# Shaping a minibinder against a Bordetella DUF1488 protein

The target was a DUF1488 domain-containing protein from Bordetella, and the sequence used may represent a single domain of it. The binding site spanned several strands and a neighboring loop.

Target sequence: MPDTDAFEYRGHAVSIEIAQVQAESDTGVYLTTIAVAPLGVDGRPGTATFVCKRSQYVYLDGAAAREAARAKAMKYIDERNGA

Starting minibinder, 94 residues: SEEEEESEQEEEILELVVKLIRRLKKLAKKSKSPEAKKILINATEKINQIKMKFYKKNPGGPSPEAVEKVMQKIEKIAAPSIAKIKAILAAENQ

Backbone model:
């Protein structure tokens, strides 16, 4: 069963999905999907960009996957904002 | 089409990486040794870095030949790590 995380960061809506591959056992690995969308002046999310889709990391631990995905999303947004 | 073929090749690389890392994890979890866990973590990082760097260097999509070569490189990293963990397990069973 995939796990999800959603939050706002510096004017962007972030959506993270953590999926366990072969979830029947404790030997599973984890994949993340990271979507980042700018928020308009009305607070509605615009077009989402999938961050690091082609360089998708395969994680051993779900908590590590979540923390890494959050950090990647914030880094992407910081670089986009010129920070 | 070429777009569909490229998607299948990218999925093939991911499937190989998942298969090998899961195999390493399964073997390492059988061991009481911290060394087996260290081998697992190190191999996992190396394999992931190979995959990430491959796509950075091939932004327009890799050729079938480049895909085959990177998959061979990934296997060459995984095989010695699998062998090391198996040796540790064999020693634990003596």
């Amino acid at each position: 069963m995939p796990d999800t995380d959603a939050f706002e960061y510096r004017g962007h809506a972030v959506s993270i999905e953590i999926a366990q591959v072969q979830a029947e056992s404790d030997t599973g690995v984890y994949l993340t999907t990271i979507a980042v969308a700018p928020l308009g002046v009305d607070g509605r999310p615009g077009t989402a960009t999938f961050v690091c889709k082609r360089s998708q990391y395969v994680y051993l631990d779900g908590a590590a996957a979540r923390e890494a995905a959050r950090a990647k999303a914030m880094k992407y947004i910081d670089e986009r904002n010129g920070a | 089409s070429e777009e569909e073929e490229e998607s299948e090749q990218e999925e093939e690389i991911l499937e190989l990486v998942v298969k090998l890392i899961r195999r390493l994890k399964k073997l390492a979890k059988k061991s009481k040794s911290p060394e087996a866990k260290k081998i697992l973590i190190n191999a996992t990082e190396k394999i992931n870095q190979i995959k990430m760097k491959f796509y950075k260097k091939n932004p327009g999509g890799p050729s079938p030949e480049a895909v085959e070569k990177v998959m061979q490189k990934i296997e060459k990293i995984a095989a010695p790590s699998i062998a090391k963990i198996k040796a540790i397990l064999a020693a634990e069973n003596q």

All structures and binding outcomes here were computed, not measured.

In the starting model, the binder's first helix lay across target residues T27, V29, L31 and V58, while its second followed the target loop from R54 to L60. Each candidate was made from the best design so far, called the reference, and compared with it. Below, residues belong to the binder unless identified as the target's.

## E to N at position 2, E to K at 5, L to M at 14

Binding with these three mutations was predicted to hold, so the starting design remained the reference. Positions 2 and 5 made no lasting contact before or after. In the first helix, L14 had rested against target L31, whereas the flexible M14 reached target Q56 and V58, apparently an even trade. R22 also lost its hydrogen bond to the backbone of target T27.

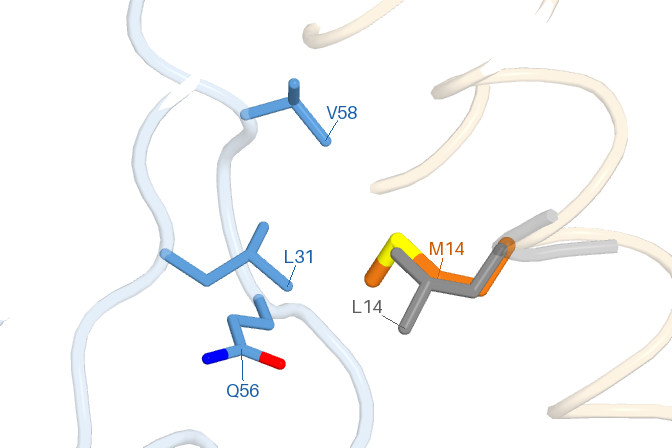
L to M at position 14 near target L31, Q56 and V58, with the old side chain gray, the new one orange and target residues blue. In every panel, a dashed line is a polar contact in that particular model; the text counts only contacts that most of the models share.

## E to N at position 2, E to K at 5

The two loop mutations alone gave no real change in predicted binding and were not kept. N2 stayed clear of the target, and K5 only grazed target K53. Comparison with the previous candidate suggested that M14 had also been roughly neutral.

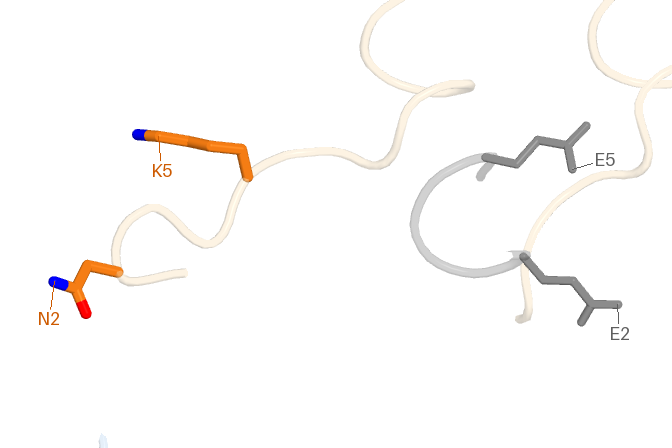
E to N at position 2 and E to K at 5, with the old binder laid onto the new pose and no target residue close enough to draw.

## R to E at position 22, E to G at 45

With this pair, binding was expected to fall far below the reference. R22 had packed against target Q22 and V29 and hydrogen-bonded to target T27, while E45 had hydrogen-bonded to target Y57. The candidate could not be placed reliably on the target. Reversing a charge or loosening the second helix with glycine could each have contributed.

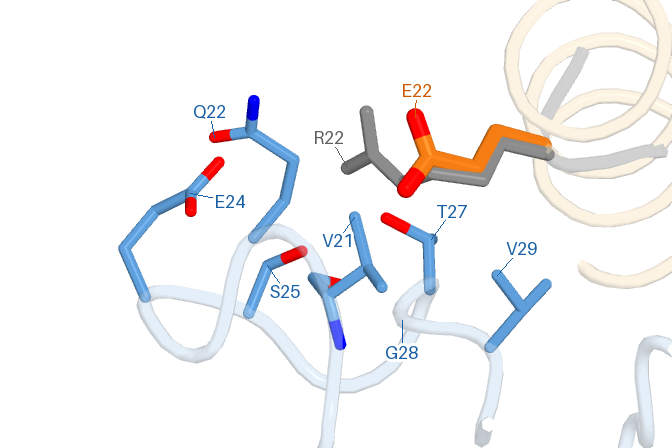
R to E at position 22, laid onto the earlier design's pose near target Q22, E24, T27 and V29.

## E to L at position 6, V to T at 17, M to A at 52, Y to F at 55

Predicted binding with these mutations improved, and the candidate became the reference. Where E6 had made no stable contact, L6 settled against target K53, R54 and S55, plausibly because leucine suits the hydrocarbon stems of lysine and arginine. T17 still met target V58, A52 kept target Y57 but let go of S55, and F55 shifted from target R54 to Q56.

Elsewhere, E4 reached target F50, and E10 and E11 formed salt bridges with target K53 and R54, respectively. Some contacts disappeared, including E45's hydrogen bond to target Y57. No single mutation could be credited.

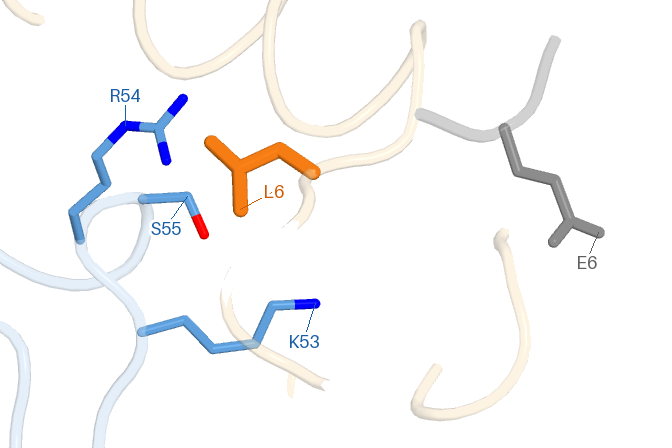
E to L at position 6 beside target K53, R54 and S55, with the old binder laid onto the new pose.

## K to Y at position 29, N to G at 48, K to M at 51, F to Y at 55

This set made a far worse binder in the prediction. Y29 gave up the salt bridge to target D26. N48 and K51 had hydrogen-bonded to the target backbone at V58 and S55, but G48 and M51, lacking polar side chains, only brushed that loop. Y55 still met target Q56, so the lost polar contacts seemed the likelier cause.

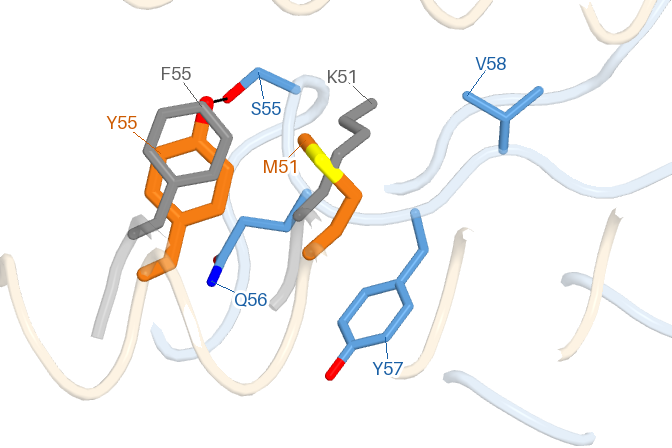
K to M at position 51 and F to Y at 55, beside target S55 through V58.

## E to Q at position 2, E to A at 11, L to V at 40, A to G at 52

Once these mutations were in place, binding was expected to drop sharply. Q2 made fuller contact with target F50, and V40 still reached target L60. However, A11 lost the salt bridge to target R54, G52 merely skimmed target Q56 and Y57, and L6 slipped off target K53. Glycine may also have destabilized the second helix.

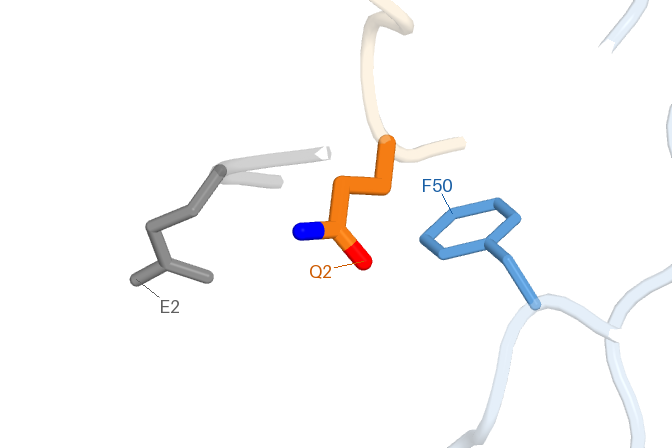
E to Q at position 2 beside target F50, with the old binder laid onto the new pose.

## L to F at position 14, I to V at 21

Modelled binding with this pair worsened greatly. F14 met target L31 and S55 as leucine had, while V21 moved from target V58 to V29. Farther away, E3, L6 and E11 lost contacts with target F50, K53 and R54, respectively. The bulky ring may have nudged that end of the binder out of position.

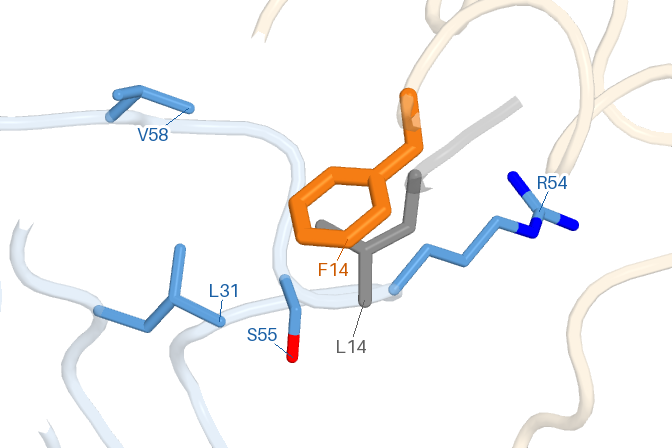
L to F at position 14 among target L31, R54, S55 and V58.

## L to I at position 14, A to D at 52

The result was a worse predicted binder. I14 retained target L31 and S55, and D52 added a hydrogen bond to target Y57. E4 gained contact with target R54 as E3 left target F50. These contacts did not readily explain the decline, though partly burying aspartate's charge can cost more than a hydrogen bond repays.

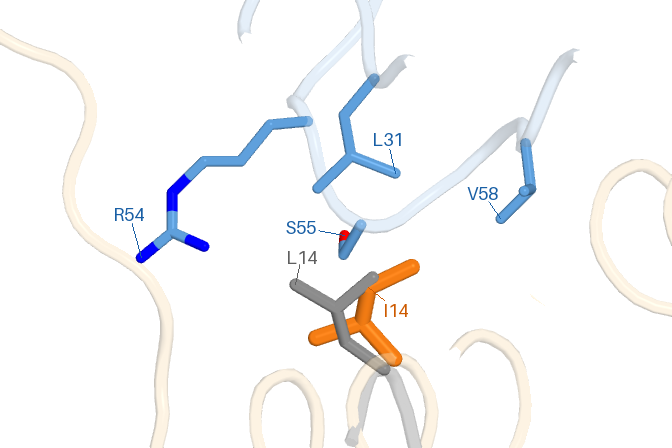
L to I at position 14 among target L31, R54, S55 and V58.

## L to V at position 6, K to R at 51

For this candidate, binding was expected to decrease relative to the reference. The shorter V6 lost leucine's hold on target K53, R54 and S55. R51 hydrogen-bonded to the target backbone at Q56 instead of S55, and A52 came away from target Y57. Either disturbance could have been responsible.

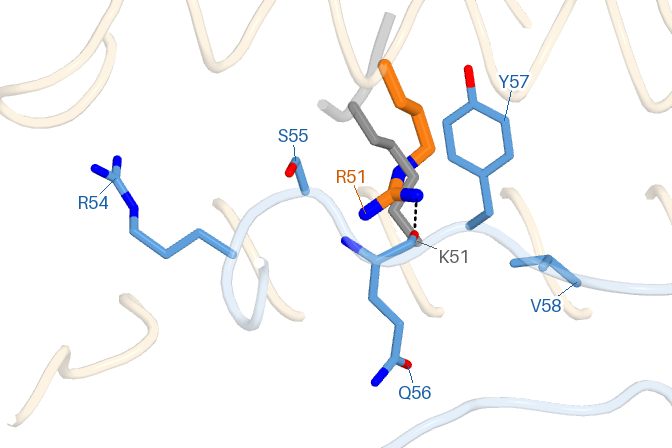
K to R at position 51 beside target R54 through V58.

## E to F at position 3, I to V at 21

Computed binding with these mutations held, and the reference stayed. F3 lay against target F50 as glutamate had, and V21 preserved the contact with target V58. V18 and T44 picked up target V21 and V58, respectively. Valine's apparent harmlessness here pointed toward F14 as the trouble in the earlier pairing.

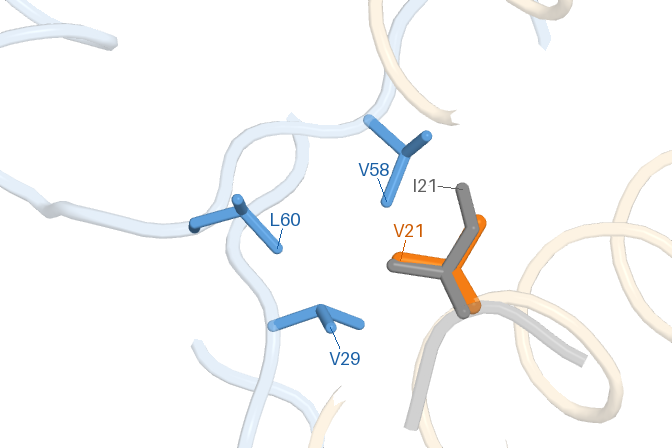
I to V at position 21 near target V29, V58 and L60.

## L to R at position 6, K to F at 25

This pair yielded a much worse predicted binder, with no dependable bound arrangement. K25 had hydrogen-bonded to the target backbone at G28 and L60, which a phenylalanine side chain cannot do. R6 put a positive charge where leucine had met target K53 and R54, possibly repelling them.

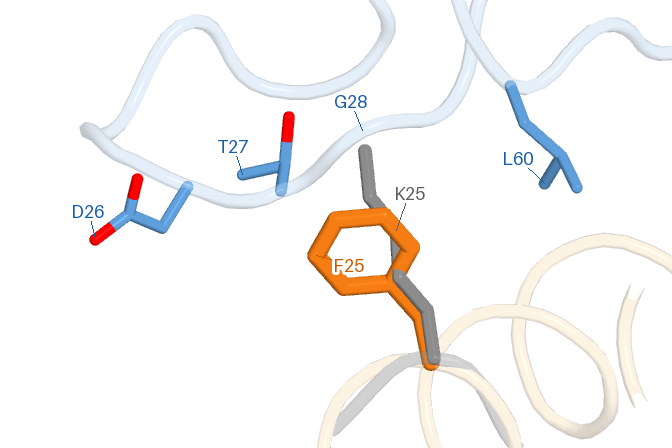
K to F at position 25 near target D26, T27, G28 and L60.

## K to A at position 29, N to D at 48

With both mutations, binding was expected to decline steeply. A29 lost the salt bridge to target D26, while E3 and T44 separated from target F50 and L60. D48 kept asparagine's contacts with target Y57 and the V58 backbone, but a negative charge may have been poorly tolerated there. The two mutations' effects could not be separated.

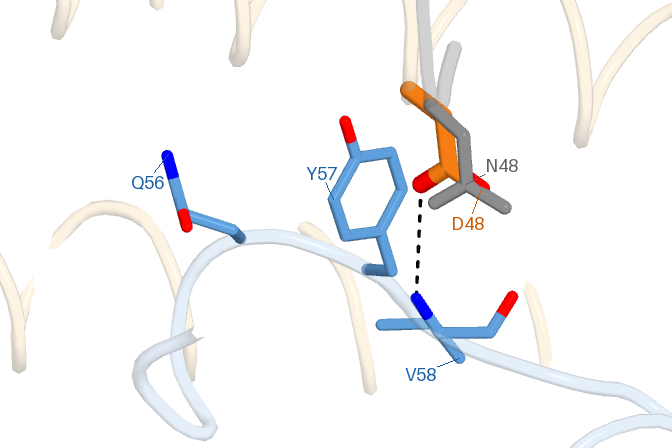
N to D at position 48 beside target Q56, Y57 and V58.

## E to Q at position 5, L to Q at 6, T to Y at 17, T to M at 44

Predicted binding with this set worsened severely, and no trustworthy complex emerged. E5 had only grazed target K53, but L6 had lain along target K53 through S55, and T17 and T44 had met target V58 and L60. A polar residue at 6, or crowding from the larger Y17 and M44, might have spoiled the fit.

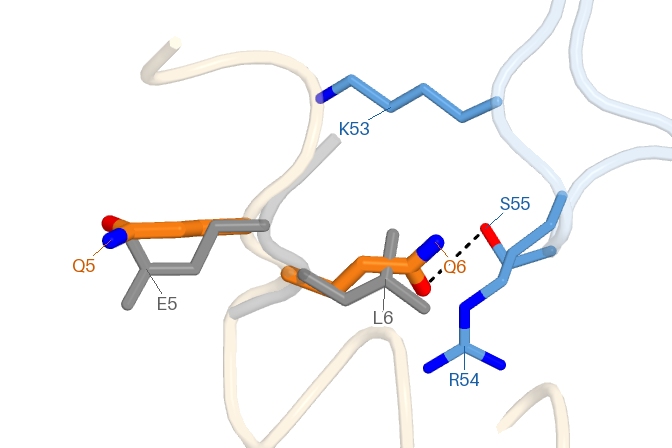
L to Q at position 6 and E to Q at 5, near target K53, R54 and S55.

## E to S at position 3, E to A at 4

These loop mutations gave a better predicted binder, which became the reference. Both glutamates had leaned on target F50. A4 still did, while S3 lightly touched target F50 and K53. Contacts alone did not explain the gain, though less charge beside a nonpolar ring may have helped.

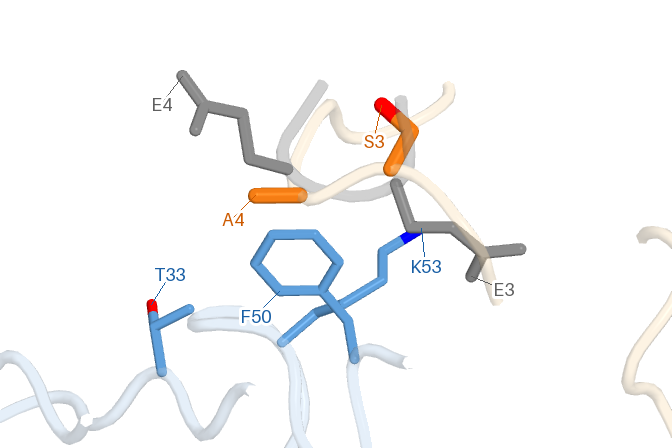
E to A at position 4 and E to S at 3, near target T33, F50 and K53.

## L to M at position 14, I to V at 21, R to G at 22

With these first-helix mutations, binding was expected to increase, and all were carried forward. M14 added target R54 to L31 and S55, and V21 now spanned target V29 and V58. G22 gave up arginine's hydrogen bonds to target T27 and scarcely met the surface. V18 gained target L31, while K29 stopped packing against target D26. Since M14 and V21 had each appeared in neutral candidates, removing arginine's bulk may have let the helix seat better, although no candidate tested that alone.

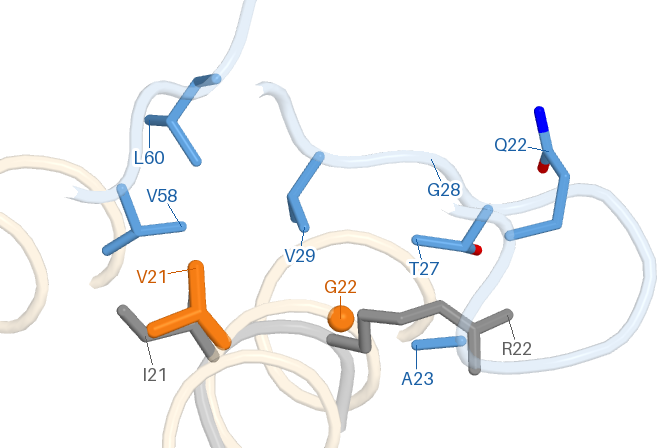
R to G at position 22 and I to V at 21, near target A23, T27, V29 and V58.

## R to G at position 23, N to F at 48, A to S at 52

Modelled binding with these mutations worsened dramatically, leaving the binder's placement uncertain. R23 had hardly touched target E24, whereas N48 and A52 had both rested on target Y57. F48 could not supply asparagine's hydrogen bond to the backbone of target V58, and consecutive glycines at 22 and 23 may have weakened the first helix.

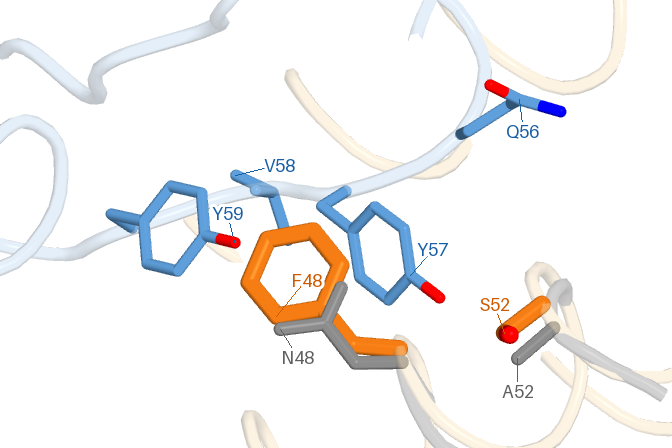
N to F at position 48 and A to S at 52, laid onto the earlier design's pose near target Q56 through Y59.

## The final design

The best design carried S3, A4, L6, M14, T17, V21, G22, A52 and F55, and was predicted to bind far better than the start, with a confidently modelled interface.

Final sequence: SESAELSEQEEEIMELTVKLVGRLKKLAKKSKSPEAKKILINATEKINQIKAKFFKKNPGGPSPEAVEKVMQKIEKIAAPSIAKIKAILAAENQ

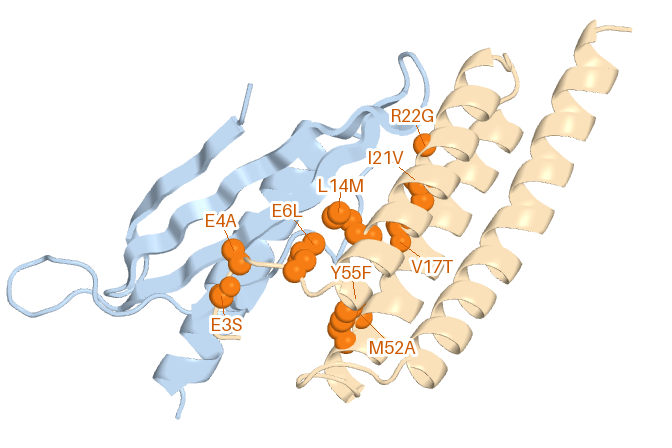
The whole final complex, with the target pale blue, the binder pale orange and side chains that differ from the start as orange spheres.

## What this target wants from a binder

The predictions favored modest, mostly nonpolar side chains over the target's V29, L31, V58 and L60, supplied by M14, T17, V18, V21, L40 and T44. Around that patch, they favored hydrogen-bond donors facing the target backbone: K25, N48 and K51. E10 complemented the charge of target K53, while A52 and F55 covered target Y57 and Q56. In the binder's opening loop, they favored small uncharged residues near target F50 and leucine at position 6.

Changes to avoid, according to the predictions, included replacing L6, K25, N48 or K51, putting aromatic rings at 14 or 17, and using glycine, serine or aspartate at 52. At position 22, glycine appeared in an improved candidate and glutamate in a much poorer one. Because mutations always came in groups, each of these preferences remained an inference.